# Reading an antibody interface with CSL4

The starting design is an antibody Fv that sits against a patch of strands and loops on exosome complex component CSL4 homolog (exos-1) from Caenorhabditis elegans. All structures and binding outcomes here are computed predictions, not measurements.

Target sequence: MLAETLVAPGDKVLDAIGEYRMGKGLYEANRRIFASVAGFVNVYGFRDKSDNLVQVIEVRRSEDQLDNELLPFHGAIVTAKVMAVGLRFAKCDIISIGDKVYKKRFSALLPKKKLRPLEPELSEPFKNFVRPNDYILAKVCEDAEIKDKFVLSIAEDELGVVLCRGRFGEPMQKVDWNTVVSTRTGKTEPRKMAKVPQKCTLPTQSVA

Starting design: VH: EVQLVQSGAEVKKPGESLKISCKASGYSFTSYWIGWVRQMPGKGLEWMGIIDPGDSDTNYAGKFKDQVTISADKSISTAYLQWSSLKASDTAMYYCARLYENYYSYFDYWGQGTLVTVSS VL: DIQMTQSPSSLSASVGDRVTITCRASQDIISYLNWYQQKPGKAPKLLIYAASSLEEGVPSRFSGSGSGTDFTFTISSLQPEDIATYYCQQMHEIPWTFGQGTKVEIK

Computed backbone of the complex, before any changes:
Amino acid sequence: MLAETLVAPGDKVLDAIGEYRMGKGLYEANRRIFASVAGFVNVYGFRDKSDNLVQVIEVRRSEDQLDNELLPFHGAIVTAKVMAVGLRFAKCDIISIGDKVYKKRFSALLPKKKLRPLEPELSEPFKNFVRPNDYILAKVCEDAEIKDKFVLSIAEDELGVVLCRGRFGEPMQKVDWNTVVSTRTGKTEPRKMAKVPQKCTLPTQSVA
Amino acid sequence: EVQLVQSGAEVKKPGESLKISCKASGYSFTSYWIGWVRQMPGKGLEWMGIIDPGDSDTNYAGKFKDQVTISADKSISTAYLQWSSLKASDTAMYYCARLYENYYSYFDYWGQGTLVTVSS
Amino acid sequence: DIQMTQSPSSLSASVGDRVTITCRASQDIISYLNWYQQKPGKAPKLLIYAASSLEEGVPSRFSGSGSGTDFTFTISSLQPEDIATYYCQQMHEIPWTFGQGTKVEIK
Repeated sequence: MLAETLVAPGDKVLDAIGEYRMGKGLYEANRRIFASVAGFVNVYGFRDKSDNLVQVIEVRRSEDQLDNELLPFHGAIVTAKVMAVGLRFAKCDIISIGDKVYKKRFSALLPKKKLRPLEPELSEPFKNFVRPNDYILAKVCEDAEIKDKFVLSIAEDELGVVLCRGRFGEPMQKVDWNTVVSTRTGKTEPRKMAKVPQKCTLPTQSVA
Repeated sequence: EVQLVQSGAEVKKPGESLKISCKASGYSFTSYWIGWVRQMPGKGLEWMGIIDPGDSDTNYAGKFKDQVTISADKSISTAYLQWSSLKASDTAMYYCARLYENYYSYFDYWGQGTLVTVSS
Repeated sequence: DIQMTQSPSSLSASVGDRVTITCRASQDIISYLNWYQQKPGKAPKLLIYAASSLEEGVPSRFSGSGSGTDFTFTISSLQPEDIATYYCQQMHEIPWTFGQGTKVEIK
């Protein structure tokens, strides 16, 4: 299941928890992850007290949705859906900030130069990083030339694709930082995957 | 004020090379990608490929990859479409067009077209 | 590649008639669809982007609607200067593809 997807109790959300921390509204059965409540799938990140990025997947009830008057702000960690991929930009919709899902979507652009830190000579096509219908964990930033849309970055290792589907609509599983594999065909695709902390750090508290 | 002015019509024989041009004016040439669109006689529009004039980065539709070369000279604000060896099937009208790219994208200004006729 | 299929391929209508052209995408393109007008002997001209947004300077008799896979272009009251071929184009993913075109003529 994709982030921002409406689910009912008993719907499958993931084939395996992977590197995510399981949030509320989910349960595990037969090594698969299911919704325990009706609501929206939400994927978010926060920094723990040791400054490690922790990624959480949850289902939030519709009454927990954020009022759209709180706009995405510079430096915020957001979850966005990739809507289309162009030449200079991926066209994205911001769907949540932290652990809160917006009632409305905000249009955003993910510039090619914000896919990796300081790689100006890289001519790889956008599809090696993100594809339409991917969900990404991104940071809201500013761009001197773009004033009418929010601007996103996935350049940090902790940012990038968190959920994606293959050509048959099937869930894809992370293989490593730049590769996913189809659960149906066994074939791989390139992506810039969000990196989850490798070491187990006991979080003291979630921060919204 | 934005204008794309293309080179004149060409009559060529199969096997000859050809380079047609698209000169831009009225805007910052390196700020917009320039695309090429083919229209065969009596047929519809086909996107061939596109170039970022700032760094010469290109993207080709698969059908046209390795069939044509798209280039640009930013010192004279001109994009080019080039064949090393023309075929009769290359007979068509060729348009250049400026890409506006934001959350939604489209070709906002078009050249007048260059008719290329390839016959023996 | 995303295939774009227009219908009808041609039509003939009287001045003042409502004209409707459809465009179907082979996969979901959300609203990343444009409509262009090409008058005889001329370059194409953008009329509508984002499925329904009218380009600056385009008469209000032109409109577009739809999302996903099914899109409609409408001329509310056909004028003599609207004789042209109309093309839809998706810009959801590369390669960007056009429909086959719909030729509009006056009776």

Binder residues are marked HC (heavy chain) or LC (light chain) and numbered sequentially along each chain. Unmarked residues belong to the target.

The target's Leu87 lies among HC Trp33, HC Ile50, HC Asn59, LC Ile94 and LC Trp96. HC Glu101 hydrogen-bonds to the backbone of that loop and forms a salt bridge with Arg88. On the adjoining strand, Lys91 meets the third HC binding loop and LC Tyr32. Each design is compared with the template, the best design so far, beginning with this one.

## Around the target's Met83 to Lys91 stretch

Does the design with HC W33L and LC H92T outperform the template at binding? No, they are predicted to perform alike, and the template stays. HC Leu33 rests against Leu87 and Arg88, as the tryptophan does. LC Thr92 keeps the backbone hydrogen bond with Val85 and the contact with Pro132, but loses histidine's contacts with Met83 and Ala84. Gains elsewhere, including a salt bridge from HC Glu101 to Lys91, may offset the losses.

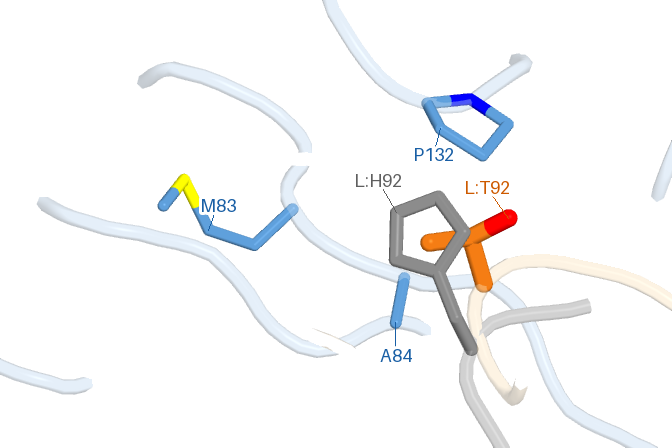
LC H92T beside target Met83, Ala84 and Pro132, with the old side chain gray, the new one orange and the target blue. Here and below, any dashes link polar atoms that lie close in one sampled model; some don't hold up in repeat predictions, and the text doesn't count them.

Does pairing HC N102W with LC H92W tend to improve or spoil binding? It is predicted to spoil it badly. In the template, HC Asn102 bonds through its backbone to Lys91, and LC His92 lies against Ala84 and Pro132. With both tryptophans, no reliable binding arrangement emerges. Crowding is plausible, but neither swap can be blamed alone.

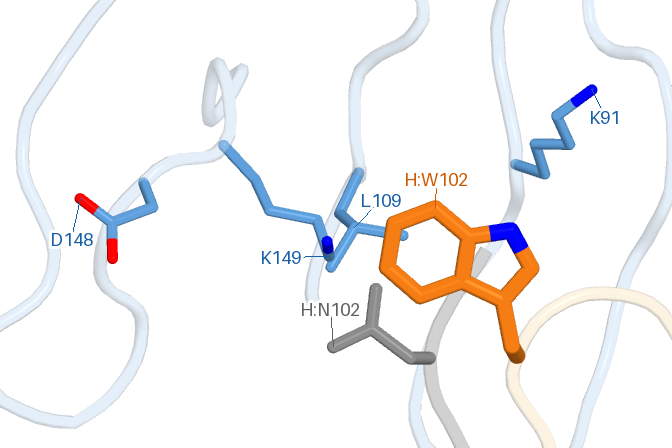
HC N102W with target Lys91, Leu109, Asp148 and Lys149.

Is HC I50M with LC E93M an upgrade? No, it is a large predicted downgrade. HC Ile50 presses against Leu87, whereas LC Glu93 only grazes Val85 and Pro132. The new design cannot be placed with confidence. Losing a branched side chain beside Leu87 could matter, as could losing a negative charge near a basic patch.

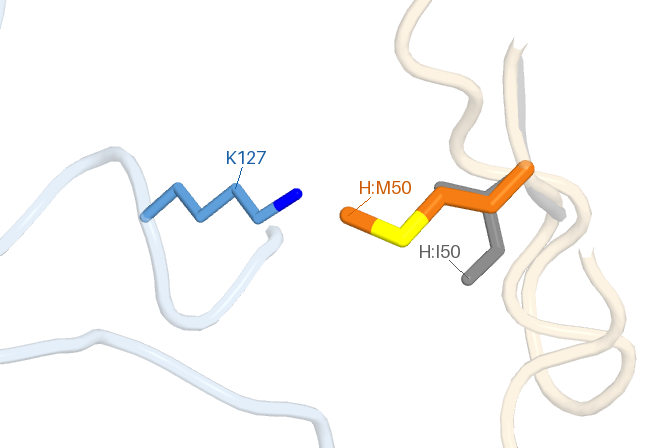
HC I50M with target Lys127, the old binder overlaid on the new pose.

What is the verdict on HC L99F with LC H92Y: tighter, looser or the same? Tighter, by prediction, and both swaps enter the template. HC Leu99 hardly reaches Leu87, while phenylalanine settles against it, perhaps burying that hydrophobic side chain more fully. LC Tyr92 keeps the Ala84 contact but gives up histidine's contacts with Met83, Val85 and Pro132. HC Glu101 also gains a salt bridge to Lys91, while HC Asp57 loses one to Lys112. The credit belongs to the pair.

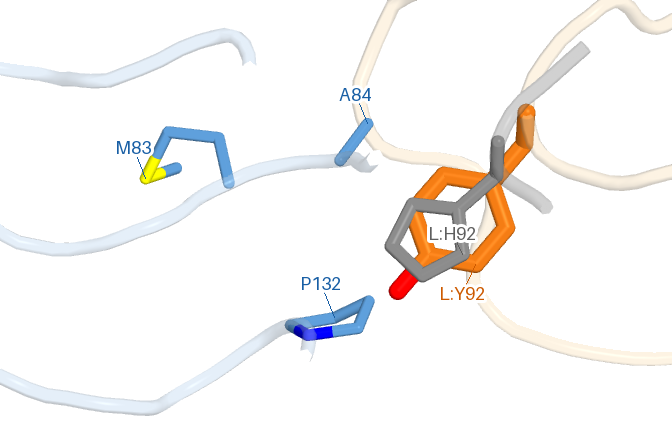
LC H92Y with target Met83, Ala84 and Pro132.

## The third binding loops of both chains

Could HC F99L with HC N102F boost binding? No, it is expected to reduce binding sharply. The swaps remove the ring against Leu87 and an asparagine that now bonds to Asp148 as well as Lys91, leaving no dependable pose. Since the starting design accommodates HC Leu99, suspicion falls on a bulky ring at HC 102, although that change is not isolated.

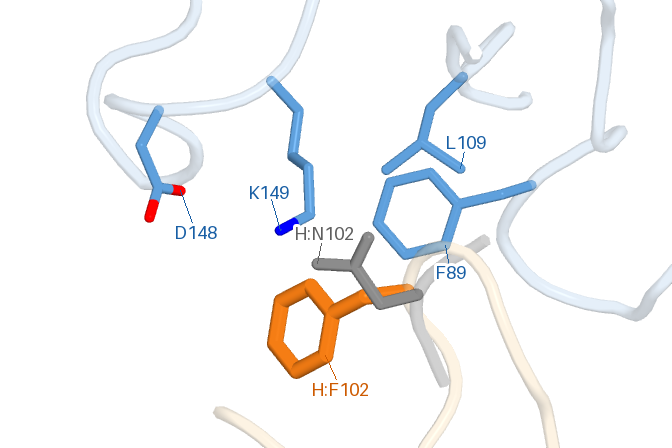
HC N102F with target Phe89, Leu109, Asp148 and Lys149.

Does the HC S105G design outperform the template? No, it is predicted to underperform by a wide margin. HC Ser105 hydrogen-bonds to Lys91, and with glycine the binder's placement becomes uncertain. Glycine has no hydroxyl and makes a backbone more flexible, so the swap may cost both a bond and the loop's shape.

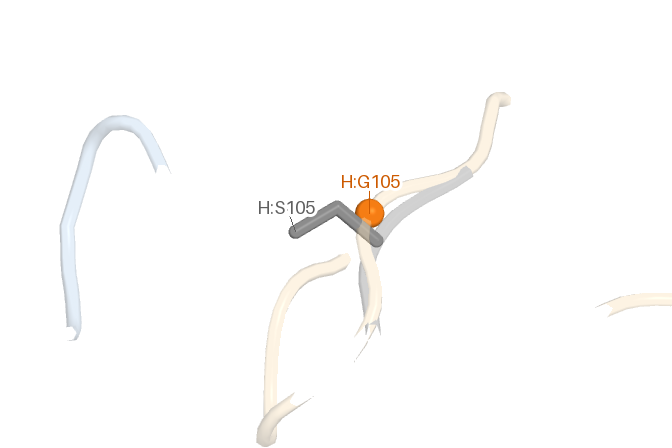
HC S105G, the old binder overlaid on the new pose, with no target residue near enough to draw.

Does LC W96Y tend to improve or spoil binding? It tends to improve predicted binding, and the swap is carried forward. LC Trp96 lies against Leu87, whereas the smaller tyrosine only brushes Gly86 and Leu87. A smaller ring might let its neighbors settle more comfortably, but the contacts do not explain the gain.

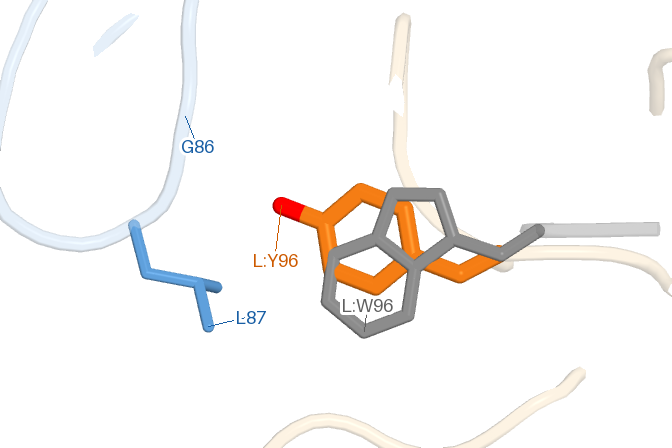
LC W96Y with target Gly86 and Leu87.

## The second HC loop and the surroundings of Leu87

Is HC D57Y an upgrade? No, it is more of a sidegrade in the predictions, and it is not kept. HC Asp57 makes only glancing contact with Lys112, and tyrosine does the same with Leu122. Elsewhere, the bond from HC Asn102 to Asp148 is lost. Neither side chain seems to contribute much at this edge of the interface.

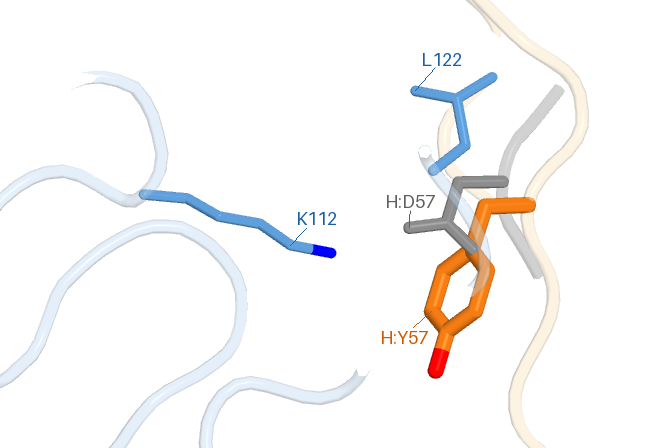
HC D57Y with target Lys112 and Leu122.

Could HC F99W strengthen the hold on the target? No, predicted binding falls steeply. HC Phe99 fits against Leu87, but the tryptophan design finds no convincing position. With leucine hardly reaching and phenylalanine making contact, the double ring probably exceeds the space available.

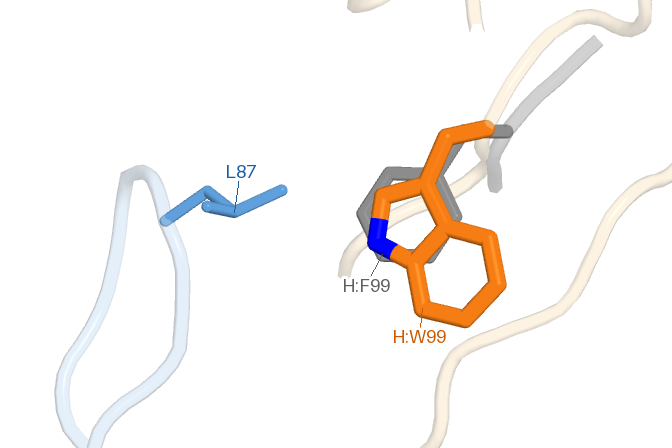
HC F99W with target Leu87.

## Facing the target's Arg88 and Lys91

Is binding tighter, looser or the same with HC D52Y and LC M91E? It is computed to be tighter, and both swaps join the template. Neither original residue touches the target consistently. HC Tyr52 now lies against Arg88, and LC Glu91 forms a salt bridge with the target's Lys91. A ring suits arginine's flat charged group and a carboxylate suits lysine, so either swap may help.

Nearby, HC Asp55 gains a salt bridge to Arg88, and LC Tyr96 closes onto Leu87. The target's Lys91 gains a bond to the HC Tyr103 backbone and loses its salt bridge with HC Glu101.

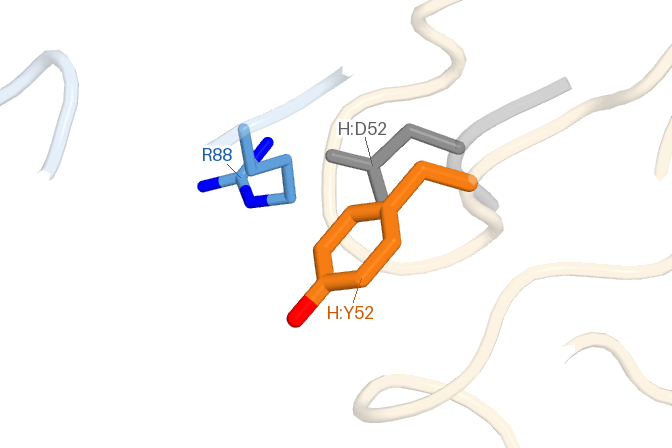
HC D52Y with target Arg88.

Does the LC E91K design outperform the template? No, its modelled binding is far poorer. The glutamate paired with the target's Lys91 becomes a positive residue, and no trustworthy pose remains. Since uncharged methionine is tolerated here in earlier designs, repulsion probably adds to the cost of the lost salt bridge.

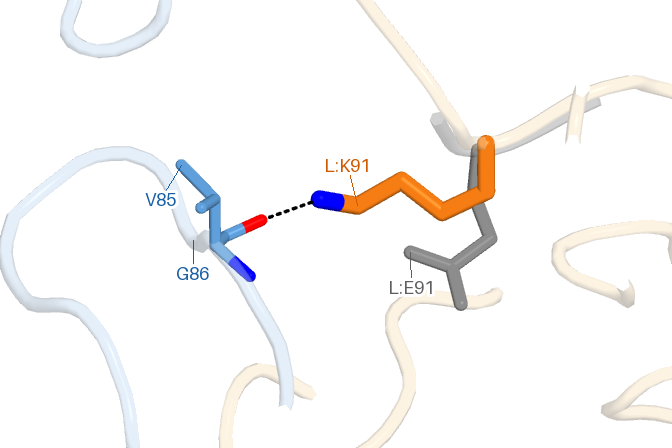
LC E91K with target Val85 and Gly86, the old binder overlaid on the new pose.

## The center of the third HC loop

Does HC E101L tend to help or harm binding? It is predicted to harm it severely. HC Glu101 lies along Leu87, Arg88 and Phe89 and hydrogen-bonds to their backbone. With leucine the binder sits differently, and the new residue touches Leu87 and bonds through its own backbone to Lys112. A hydrocarbon side chain cannot accept hydrogen bonds, which suggests that glutamate's bonds help set the binder's orientation.

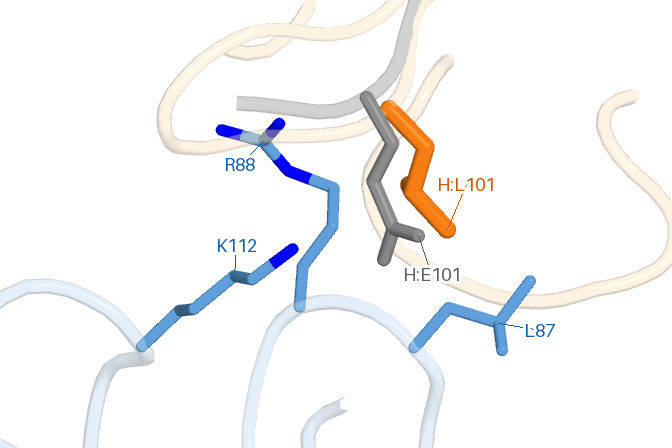
HC E101L with target Leu87, Arg88 and Lys112, the old binder overlaid on the new pose.

Is HC E101R an upgrade? No, the prediction is a steep downgrade. Glutamate's hold on the target loop gives way to an unresolved placement. Arginine is longer, donates hydrogen bonds where glutamate accepts them, and would bring positive charge close to Arg88. Any of these could contribute.

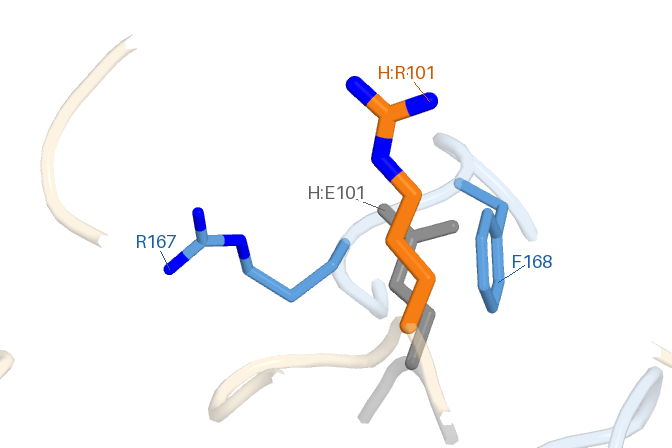
HC E101R with target Arg167 and Phe168, the old binder overlaid on the new pose.

Could HC Y103W with HC S105W boost binding? No, binding is expected to drop greatly. HC Tyr103 rests against Lys91, Ser107 and Lys149 and hydrogen-bonds to Asp93, while HC Ser105 bonds to Lys91. The tryptophans have no reliable modelled contacts. They remove both hydroxyls and add bulk that probably fits poorly, though their separate effects are unknown.

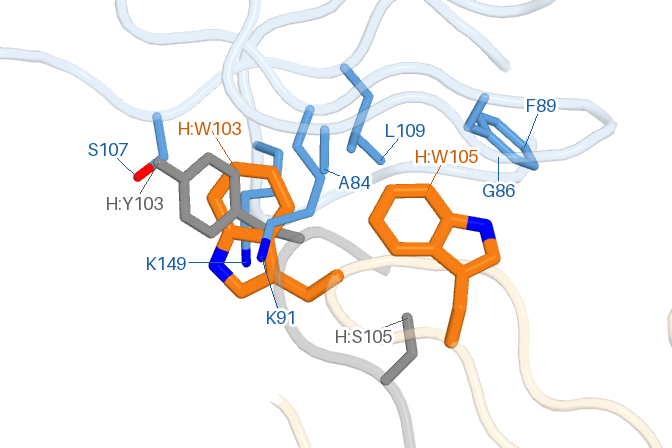
HC Y103W and HC S105W with target residues including Phe89, Lys91, Ser107 and Lys149.

What is the verdict on HC Y103H: tighter, looser or the same? Much looser, by prediction. Histidine keeps tyrosine's contacts with Lys91, Ser107 and Lys149, and even adds contact with Leu109 and a bond to the Ala108 backbone. However, the Asp93 bond disappears, as do those from HC Asn102 to Asp148 and HC Ser105 to Lys91. HC Asp55 and HC Asp57 also come near the like-charged Glu121. The new contacts apparently cannot make up for these changes.

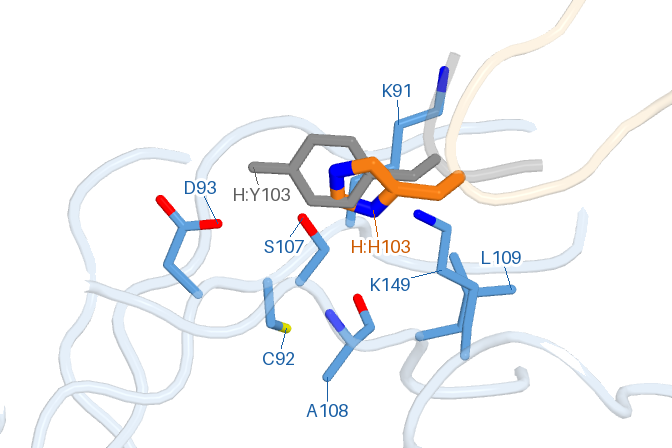
HC Y103H with target Lys91, Asp93, Ser107, Ala108, Leu109 and Lys149.

## The whole interface

The best design overall carries HC D52Y, HC L99F, LC M91E, LC H92Y and LC W96Y. It is predicted to bind far better than the starting design, and its interface is modelled with confidence.

Final design: VH: EVQLVQSGAEVKKPGESLKISCKASGYSFTSYWIGWVRQMPGKGLEWMGIIYPGDSDTNYAGKFKDQVTISADKSISTAYLQWSSLKASDTAMYYCARFYENYYSYFDYWGQGTLVTVSS VL: DIQMTQSPSSLSASVGDRVTITCRASQDIISYLNWYQQKPGKAPKLLIYAASSLEEGVPSRFSGSGSGTDFTFTISSLQPEDIATYYCQQEYEIPYTFGQGTKVEIK

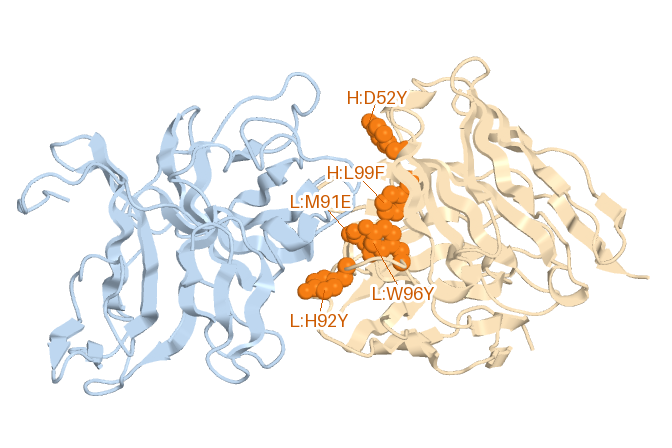
The final complex, with the target pale blue, the binder pale orange and side chains that differ from the start as orange spheres.

The predictions favor a binder that encloses Leu87 in hydrophobic side chains of suitable size, here HC Trp33, HC Ile50, HC Phe99, LC Ile94 and LC Tyr96. They also favor acids and rings around the target's basic residues, with HC Tyr52 and HC Asp55 at Arg88, and LC Glu91 at Lys91. The gains involving HC 52, HC 99, LC 91 and LC 92 come from paired swaps, so each one's share is uncertain.

In the third HC loop, the predictions favor specific hydrogen-bonding groups: glutamate at HC 101 for the target's backbone, tyrosine at HC 103 for Asp93, and serine at HC 105 for Lys91. HC 33 and HC 57 appear more forgiving. The changes to avoid, on this computed evidence, are removing those polar groups, putting positive charge at HC 101 or LC 91, placing tryptophan at HC 99 and, less certainly, adding a large ring at HC 102.